# Fitting a minibinder to a glyoxalase-family protein

The surface covered by this binder is a patch of β-strands and loops, where acidic side chains lie among exposed backbone and a few hydrophobic groups. It belongs to a glyoxalase/fosfomycin resistance/dioxygenase domain-containing protein from Companilactobacillus. All structures and outcomes here come from computer prediction, and none from a laboratory measurement.

Target sequence: MKRGIELDMVVSDAMKTAKTFGKIFNLKILEVQSTLKDNDTVLVDMEGMHIHFLSKNEDVGFVVPVSAPETMWINVVVEDIKKTRDSALDMGLKLAIPITKEPYEGLYYMLLKDEDNYQWMVYQEDNN

Starting binder, 63 residues: MRSPEELAERKRVMEEILALVKRKKAEGDPRADELYQILRFAARGGDDAPSAAELQRIYDEYS

Predicted structure:
Amino acid sequence: MKRGIELDMVVSDAMKTAKTFGKIFNLKILEVQSTLKDNDTVLVDMEGMHIHFLSKNEDVGFVVPVSAPETMWINVVVEDIKKTRDSALDMGLKLAIPITKEPYEGLYYMLLKDEDNYQWMVYQEDNN
Amino acid sequence: MRSPEELAERKRVMEEILALVKRKKAEGDPRADELYQILRFAARGGDDAPSAAELQRIYDEYS
């Protein structure tokens, strides 16, 4: 392993999740492995972060969240937040906070919730 | 990158380890939890995950 941070995320279906986020964000699948189930671990580079999607499997205690974790979330900065929103909605994500302009800094942001209850805070890249 | 043969053998041994964990839990063997954590780590996959040969040695040690 290389020095740095990676994220492990238990999801309902690792390949489906990778394909879904591949339509929403800049994502490259780096590795697909079968452990106890077919294609149940998927390593991606998503917007410059390495993430291991792990398919849920109660036999090994891999469980998806029953509600949105409130103490940690993922922030993503994108080029075009409206395009990202449209892609996310097309893929079935929920728009928990609509695109909003922050009044002090003028940043555009939104909050997406995926099918496994993870929250994704998305910011528009500053092009000024 | 693991070959398809290596992946298939890893899966076979991991299923055997899972069965062993369940048996040891039913027997009240305190080593069941240690073996279970090894299995969970192997199920994560990746380059650092145990090989089929290493998993087999672990199975033999705990069996």
């Amino acid at each position: 392993m290389k020095r740095g941070i990676e994220l492990d995320m238990v999801v309902s279906d690792a390949m489906k999740t990778a394909k879904t986020f591949g339509k929403i964000f800049n994502l490259k699948i780096l590795e697909v492995q079968s452990t106890l189930k077919d294609n149940d671990t998927v390593l991606v580079d998503m917007e410059g972060m390495h993430i291991h999607f792990l398919s849920k499997n109660e036999d090994v205690g891999f469980v998806v969240p029953v509600s949105a974790p409130e103490t940690m979330w993922i922030n993503v900065v994108v080029e075009d937040i409206k395009k990202t929103r449209d892609s996310a909605l097309d893929m079935g994500l929920k728009l928990a906070i609509p695109i909003t302009k922050e009044p002090y800094e003028g940043l555009y942001y939104m909050l997406l919730k995926d099918e496994d209850n993870y929250q994704w805070m998305v910011y528009q890249e500053d092009n000024n | 990158m693991r070959s398809p043969e290596e992946l298939a053998e890893r899966k076979r041994v991991m299923e055997e380890i899972l069965a062993l964990v369940k048996r040891k839990k039913a027997e009240g063997d305190p080593r069941a939890d240690e073996l279970y954590q090894i299995l969970r780590f192997a199920a994560r996959g990746g380059d650092d995950a145990p090989s089929a040969a290493e998993l087999q040695r672990i199975y033999d040690e705990y069996s």

Initially, the binder's first helix rests on target Leu36 and Asp59. Its second helix lies against the target loop from Asp59 to Phe62, with binder Arg44 forming salt bridges to target Glu6 and Asp8. Each variant makes replacements in the template, the best binder so far, and is compared with it.

## 1. What do p.Arg2Glu and p.Lys11Tyr do to the starting binder?

The predicted effect is strongly negative, and the template stays. Arg2, in the N-terminal loop, only brushes target Gln33, while Lys11 in the first helix rests on target Leu36. The variant cannot be placed reliably, but losing positive charge beside an acidic surface is a plausible cost.

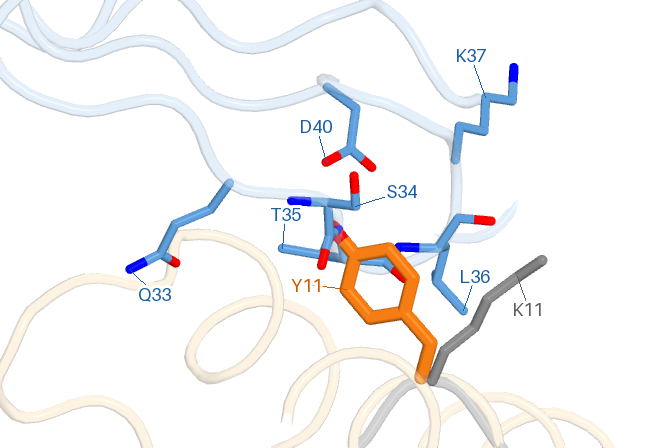
p.Lys11Tyr is overlaid on the template's pose near target Thr35, Leu36 and Lys37, with the old side chain gray, the new one orange and target residues blue. Dashes in these pictures mark polar contacts in a single prediction; the text goes by what most predictions agree on, which may be fewer bonds.

## 2. How does the binder fare with p.Leu7Asp and p.Gly45Glu?

It is predicted to bind far more weakly, so neither is kept. Leu7 in the first helix grazes target Ser34, and Gly45, just past the second helix, grazes target Gln33 and Thr35. No dependable pose emerges. Added acids may be repelled here, or position 45 may need glycine's small size.

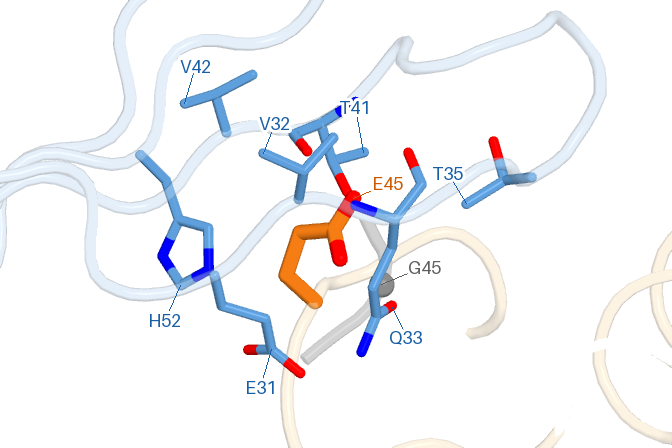
p.Gly45Glu is overlaid on the template's pose near target Gln33, Thr35 and His52.

## 3. What follows from p.Arg10Leu with p.Arg40Leu?

This variant is far inferior by the score and is dropped. Arg10 in the first helix hardly reaches target Thr35, but Arg40 in the second lies against target Val60 and hydrogen-bonds to its backbone. A leucine side chain cannot make that bond, a possible cause, although the new pose is too uncertain to tell.

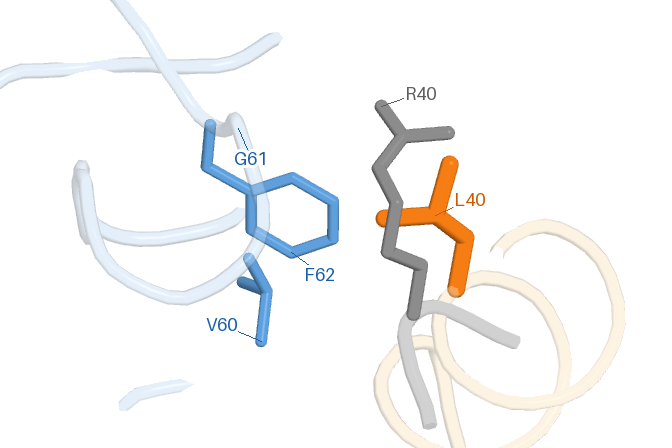
p.Arg40Leu is shown with target Val60, Gly61 and Phe62.

## 4. What is the effect of p.Leu18Phe and p.Ala43Val?

The pair is predicted to be deleterious, leaving the template unchanged. Leu18 in the first helix touches target Asp59. Ala43 in the second touches target Val60 and Phe62, and its backbone bonds to target Thr35. Both replacements add bulk, but without a trustworthy pose we cannot say which matters.

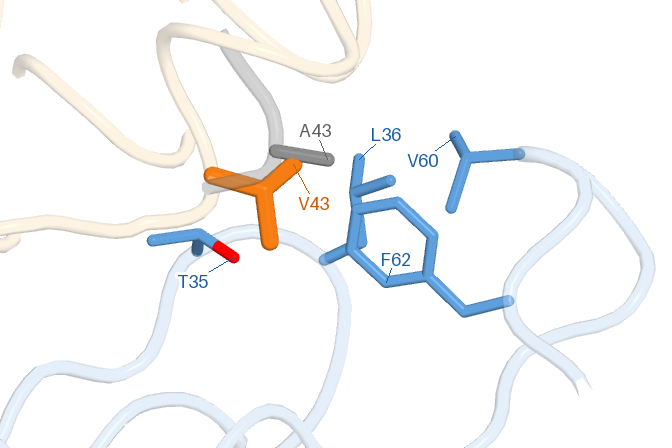
p.Ala43Val is shown with target Thr35, Leu36, Val60 and Phe62.

## 5. Where do p.Met14Gly and p.Glu15Lys lead?

The variant is expected to be a stronger binder and becomes the template. In the first helix, Gly14 gives up most of methionine's contact with target Leu36, while Lys15 settles against that leucine, which glutamate only skimmed. Binder Leu7 now meets target Gln33, and binder Arg10 hydrogen-bonds to target Thr35 and the Ser34 backbone.

Some contacts go, including bonds from binder Ala43 to target Thr35 and binder Arg44 to target His52. Removing methionine may let the helix reseat, and the charge reversal may suit the acidic surface, but the two effects are not separated.

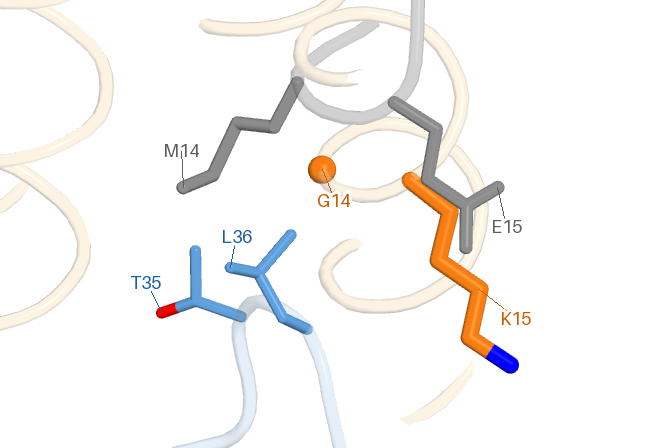
p.Met14Gly and p.Glu15Lys are shown with target Thr35 and Leu36.

## 6. What comes of p.Gly46Leu and p.Ala49Asn?

They are predicted to be neutral, and the template is retained. In the loop after the second helix, Leu46 loses glycine's backbone hydrogen bond to target Gln33, while Asn49 bonds to that glutamine and lies against it, where alanine scarcely reached. One bond may simply compensate for the other.

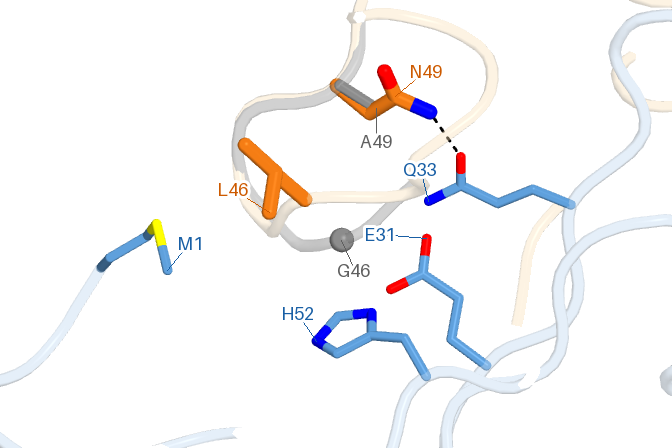
p.Gly46Leu and p.Ala49Asn are shown with target Glu31, Gln33 and His52.

## 7. How do p.Arg10Tyr and p.Leu39Val change the prediction?

This binder is predicted to bind more weakly and is set aside. Tyr10 leans on target Thr35 but lacks arginine's hydrogen bonds to it and to the Ser34 backbone. In the second helix, the shorter Val39 hardly reaches target Val60, which leucine covered. Either loss could outweigh the contacts gained elsewhere.

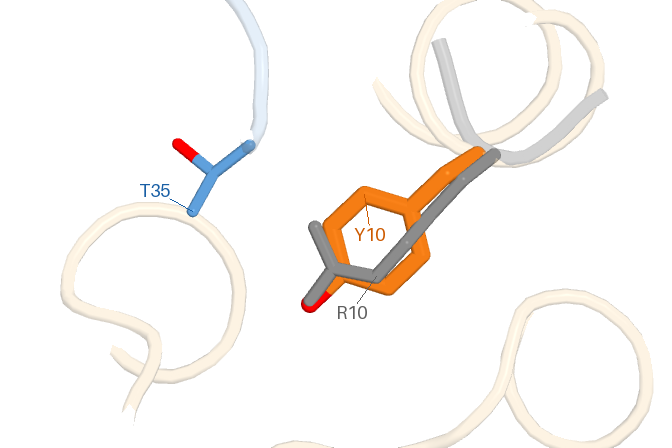
p.Arg10Tyr is shown by target Thr35, with the old binder laid onto the new pose.

## 8. What happens with p.Tyr36Arg and p.Ala43Gln?

The variant is expected to be a much weaker binder, and the template stands. In the second helix, Arg36 keeps tyrosine's contact with target Val60 but bonds to the backbone of target Asp59 instead of Gly61. Gln43 keeps alanine's contacts and adds target Asp40, while binder Gly46 loses its bond to target Gln33. These shifts hardly explain so large a drop, though a long polar side chain may sit poorly beside target Phe62.

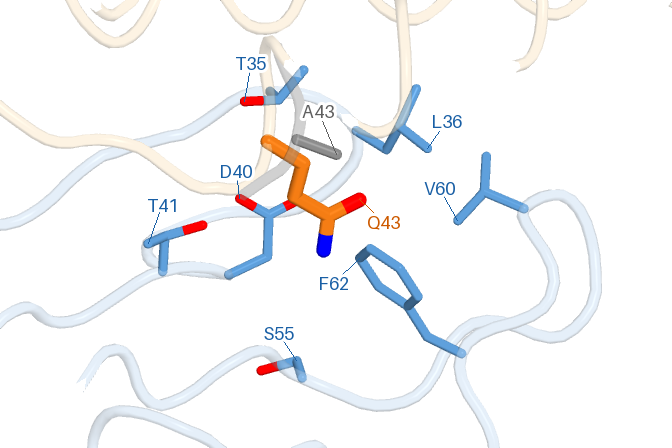
p.Ala43Gln is shown with target Thr35, Asp40, Thr41 and Phe62.

## 9. What about p.Tyr36Asn together with p.Arg40Tyr?

Their predicted effect is sharply negative, so both are discarded. Asn36 only grazes target Asp59, and Tyr40 lies on target Phe62. Both positions thereby lose their contact with target Val60 and their hydrogen bonds to that loop's backbone. The loop seems to need long side chains that can cover it and bond to it at once.

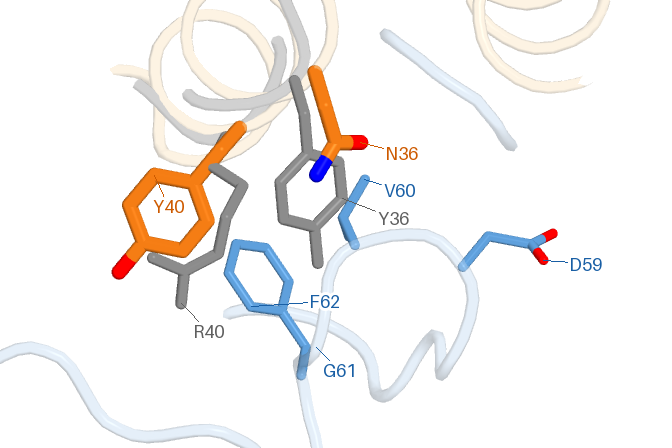
p.Tyr36Asn and p.Arg40Tyr are shown with target Asp59 through Phe62.

## 10. How does the template respond to p.Leu18Met and p.Leu39Pro?

The result is far inferior by the score and is not kept. Leu18 rests on target Leu36 and Asp59, and Leu39 on target Val60, but the variant has no credible pose. Proline is the likelier cause, since it lacks the backbone NH that the second helix needs.

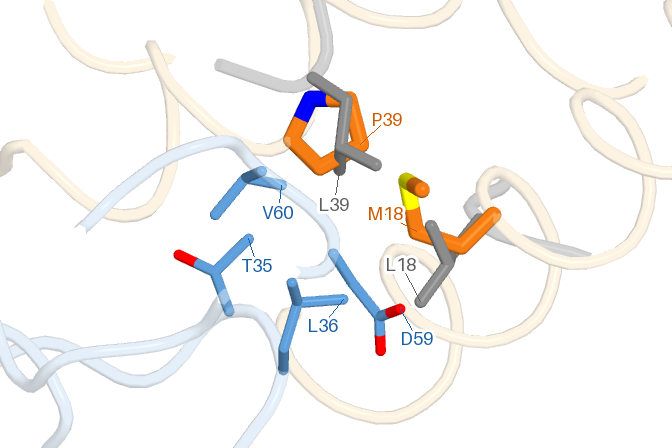
p.Leu18Met and p.Leu39Pro are overlaid on the template's pose near target Leu36, Asp59 and Val60.

## 11. And if p.Leu18Met is paired with p.Leu39Val?

Weaker binding is predicted, so the template holds. Met18 preserves leucine's contacts, whereas Val39 again falls short of target Val60, and binder Tyr36 loses its bond to target Gly61. The drop is smaller than with proline, consistent with valine disturbing the helix less while still lacking leucine's reach.

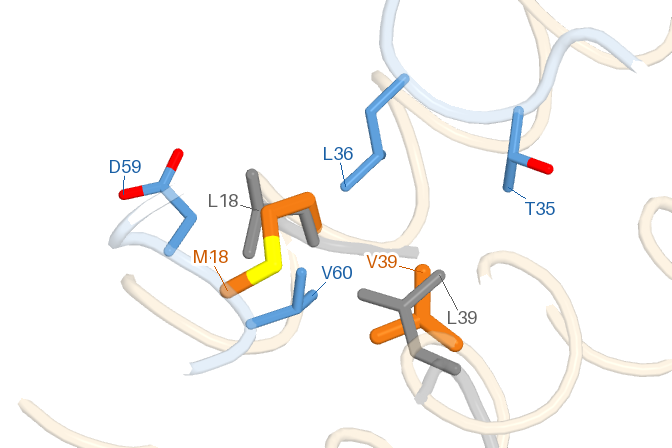
p.Leu18Met and p.Leu39Val are shown with target Leu36, Asp59 and Val60.

## 12. What do p.Leu18Thr and p.Tyr36Glu bring?

They are predicted to be highly deleterious and are not adopted. The pose is unreliable, so we can only reason from chemistry. Threonine offers target Leu36 less hydrophobic surface than leucine, and glutamate replaces the ring covering target Val60 with an acid near target Asp59.

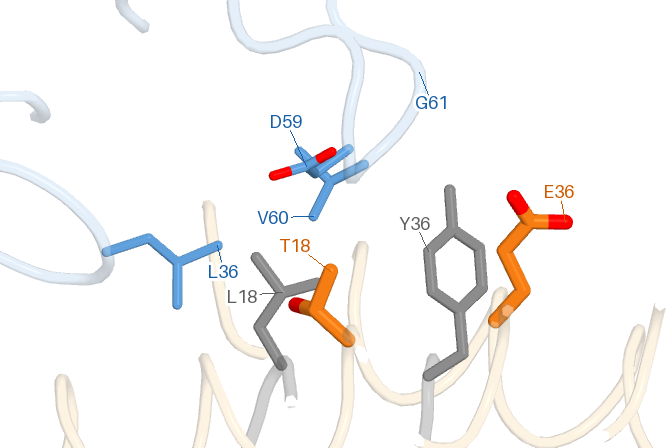
p.Leu18Thr and p.Tyr36Glu are shown with target Leu36, Asp59, Val60 and Gly61.

## 13. What is the outcome of p.Leu7Gln with p.Ala43Val?

The variant is predicted to bind more tightly and becomes the template. Gln7 keeps leucine's contact with target Gln33, extends to Ser34, and hydrogen-bonds to the backbone of target Val32 and Ser34. An amide suits such exposed backbone.

Val43 adds target Leu36 to alanine's contacts with target Thr35, Thr41 and Phe62. This valine also appears in variant 4, with another partner and template, so that setback does not show it to be harmful in itself. Here either replacement could supply the gain.

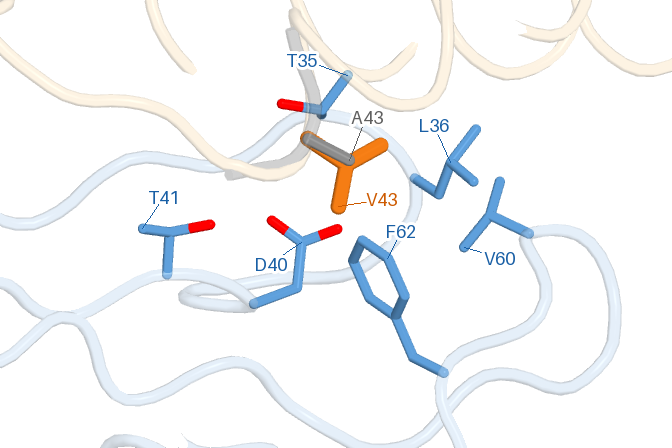
p.Ala43Val is shown with target Thr35, Leu36, Thr41 and Phe62.

## 14. What results from p.Lys15Glu and p.Lys22Arg?

The predicted effect is negative, and both lysines stay. In this template Lys15 only skims target Thr35 and Leu36, as does Glu15. Further along the first helix, Arg22 keeps lysine's salt bridge to target Asp59. The contacts do not explain the decline, though longer-range repulsion of the glutamate might.

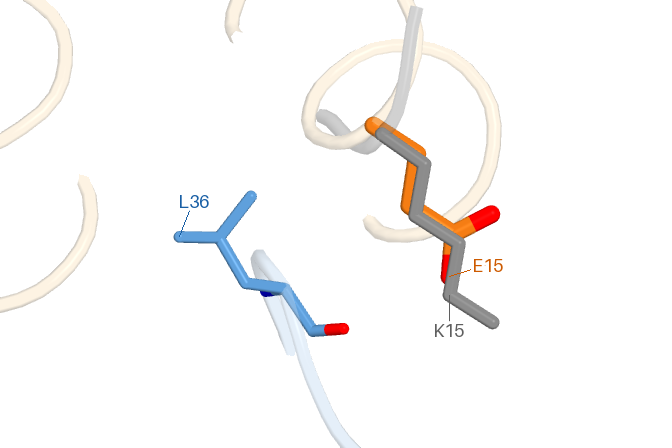
p.Lys15Glu is shown with target Leu36.

## 15. How do p.Met1His and p.Arg2Phe affect the design?

This variant is superior by the score and takes over as the template. The original N-terminal residues hardly engage the target. Now His1 lies against target Glu31 and hydrogen-bonds to it, and Phe2 rests on target Gln33. The rings appear to extend the interface along this strand, a gain large enough to offset any cost of losing arginine's charge.

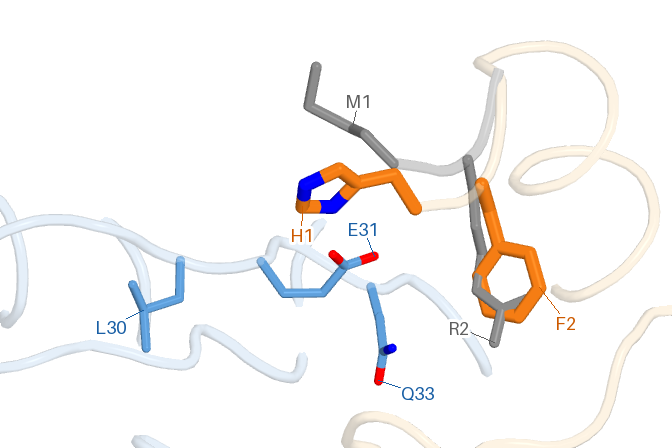
p.Met1His and p.Arg2Phe are shown with target Leu30, Glu31 and Gln33.

## 16. What do we get from p.Leu18Met and p.Asp48Asn?

We expect a weaker binder, so the template is unchanged. Met18 retains target Asp59 but loses leucine's contact with target Leu36. In the loop, Asp48 only brushes target Met1, and Asn48 has no consistent partner. The lost hydrophobic contact may matter, although methionine keeps it in variant 11.

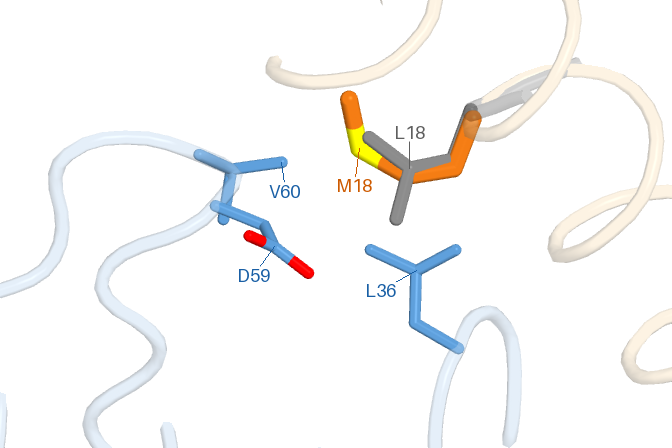
p.Leu18Met is shown with target Leu36, Asp59 and Val60.

## 17. Where do p.Gln7Leu and p.Arg40Tyr take the binder?

Much weaker binding is predicted, and neither is carried forward. Leu7 still touches target Gln33 and Ser34 but cannot make glutamine's hydrogen bonds. Tyr40 again trades arginine's hold on target Val60 for contact with Phe62. Binder Leu39 also leaves that valine, and binder Tyr36 loses its bond to target Gly61. Both helices lose backbone anchors, which probably explains the large drop.

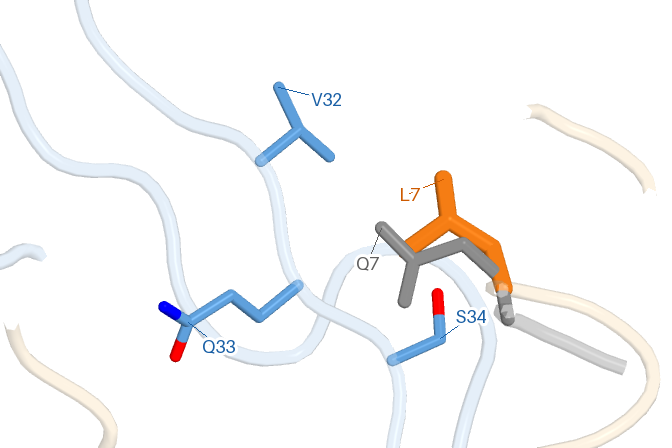
p.Gln7Leu is shown with target Val32, Gln33 and Ser34.

## 18. What is predicted for p.Gln7Asn and p.Gly45His?

The pair is predicted to be strongly deleterious, and the template remains. Asn7 reproduces glutamine's contacts, hydrogen bonds included. His45 rests on target Met1, whereas glycine lightly touches target Gln33, Thr41 and His52. No obvious lost bond explains the result. With variant 2, it suggests that this turn needs glycine's size or flexibility, although position 45 never changes alone.

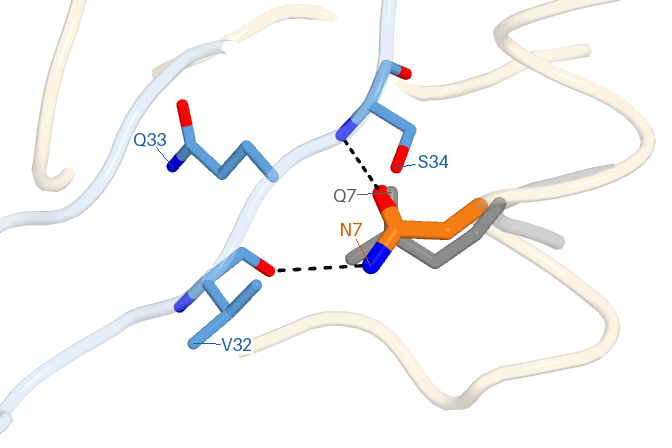
p.Gln7Asn is shown with target Val32, Gln33 and Ser34.

## 19. How do p.Leu18Glu and p.Lys22Arg compare with the template?

They are far inferior by the score and are left out. Glu18 keeps leucine's contacts but puts a negative charge beside target Asp59, and Arg22 lacks lysine's salt bridge to that aspartate. Since Arg22 does form the bridge in variant 14, repulsion from Glu18 is the likelier cause.

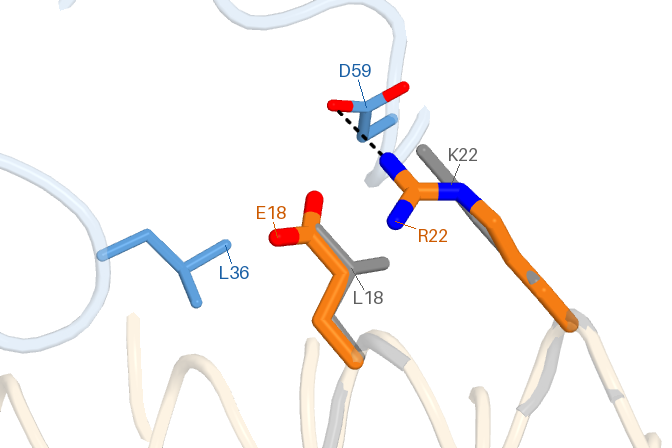
p.Leu18Glu and p.Lys22Arg are shown with target Leu36 and Asp59.

## The resulting binder

The best design is variant 15, carrying p.Met1His, p.Arg2Phe, p.Leu7Gln, p.Met14Gly, p.Glu15Lys and p.Ala43Val. It is far superior to the starting binder by the score, and its interface is modelled with confidence.

Final sequence: HFSPEEQAERKRVGKEILALVKRKKAEGDPRADELYQILRFAVRGGDDAPSAAELQRIYDEYS

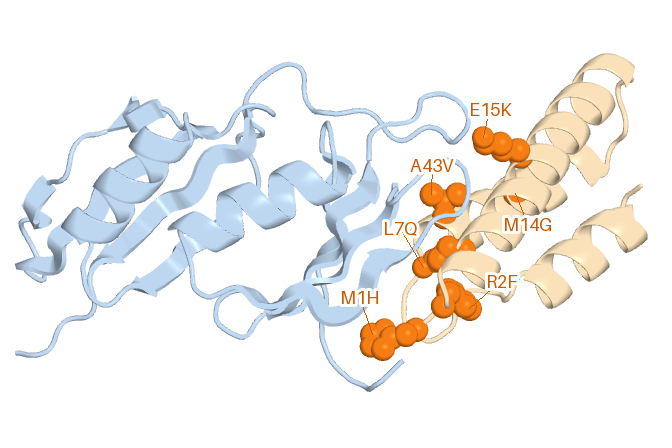
The final complex has the target in pale blue and the binder in pale orange, with side chains that differ from the start as orange spheres.

## What does this target want from a binder?

The predictions favor side chains that hydrogen-bond to exposed target backbone. Binder Gln7 and Arg10 do this along target Val32 to Ser34, and binder Tyr36 and Arg40 at target Val60 and Gly61. Hydrophobic support comes from binder Leu18, Leu39 and Val43, around target Leu36, Val60 and Phe62. Rings at binder positions 1 and 2 cover target Glu31 and Gln33.

Positive side chains meet the target's acids: binder Lys11 pairs with Asp38, Lys22 with Asp59, and Arg44 with Glu6 and Asp8, though Arg44 is never varied. Glycine at binder position 14 with lysine at 15 is also favored, as is keeping Gly45.

Because replacements come in pairs, single-position rules remain inferences. With that caution, the predictions argue against new acids facing this surface, especially near target Asp59, against replacing binder Tyr36 or Arg40, against bulk at position 45, and against a shorter side chain or proline at position 39.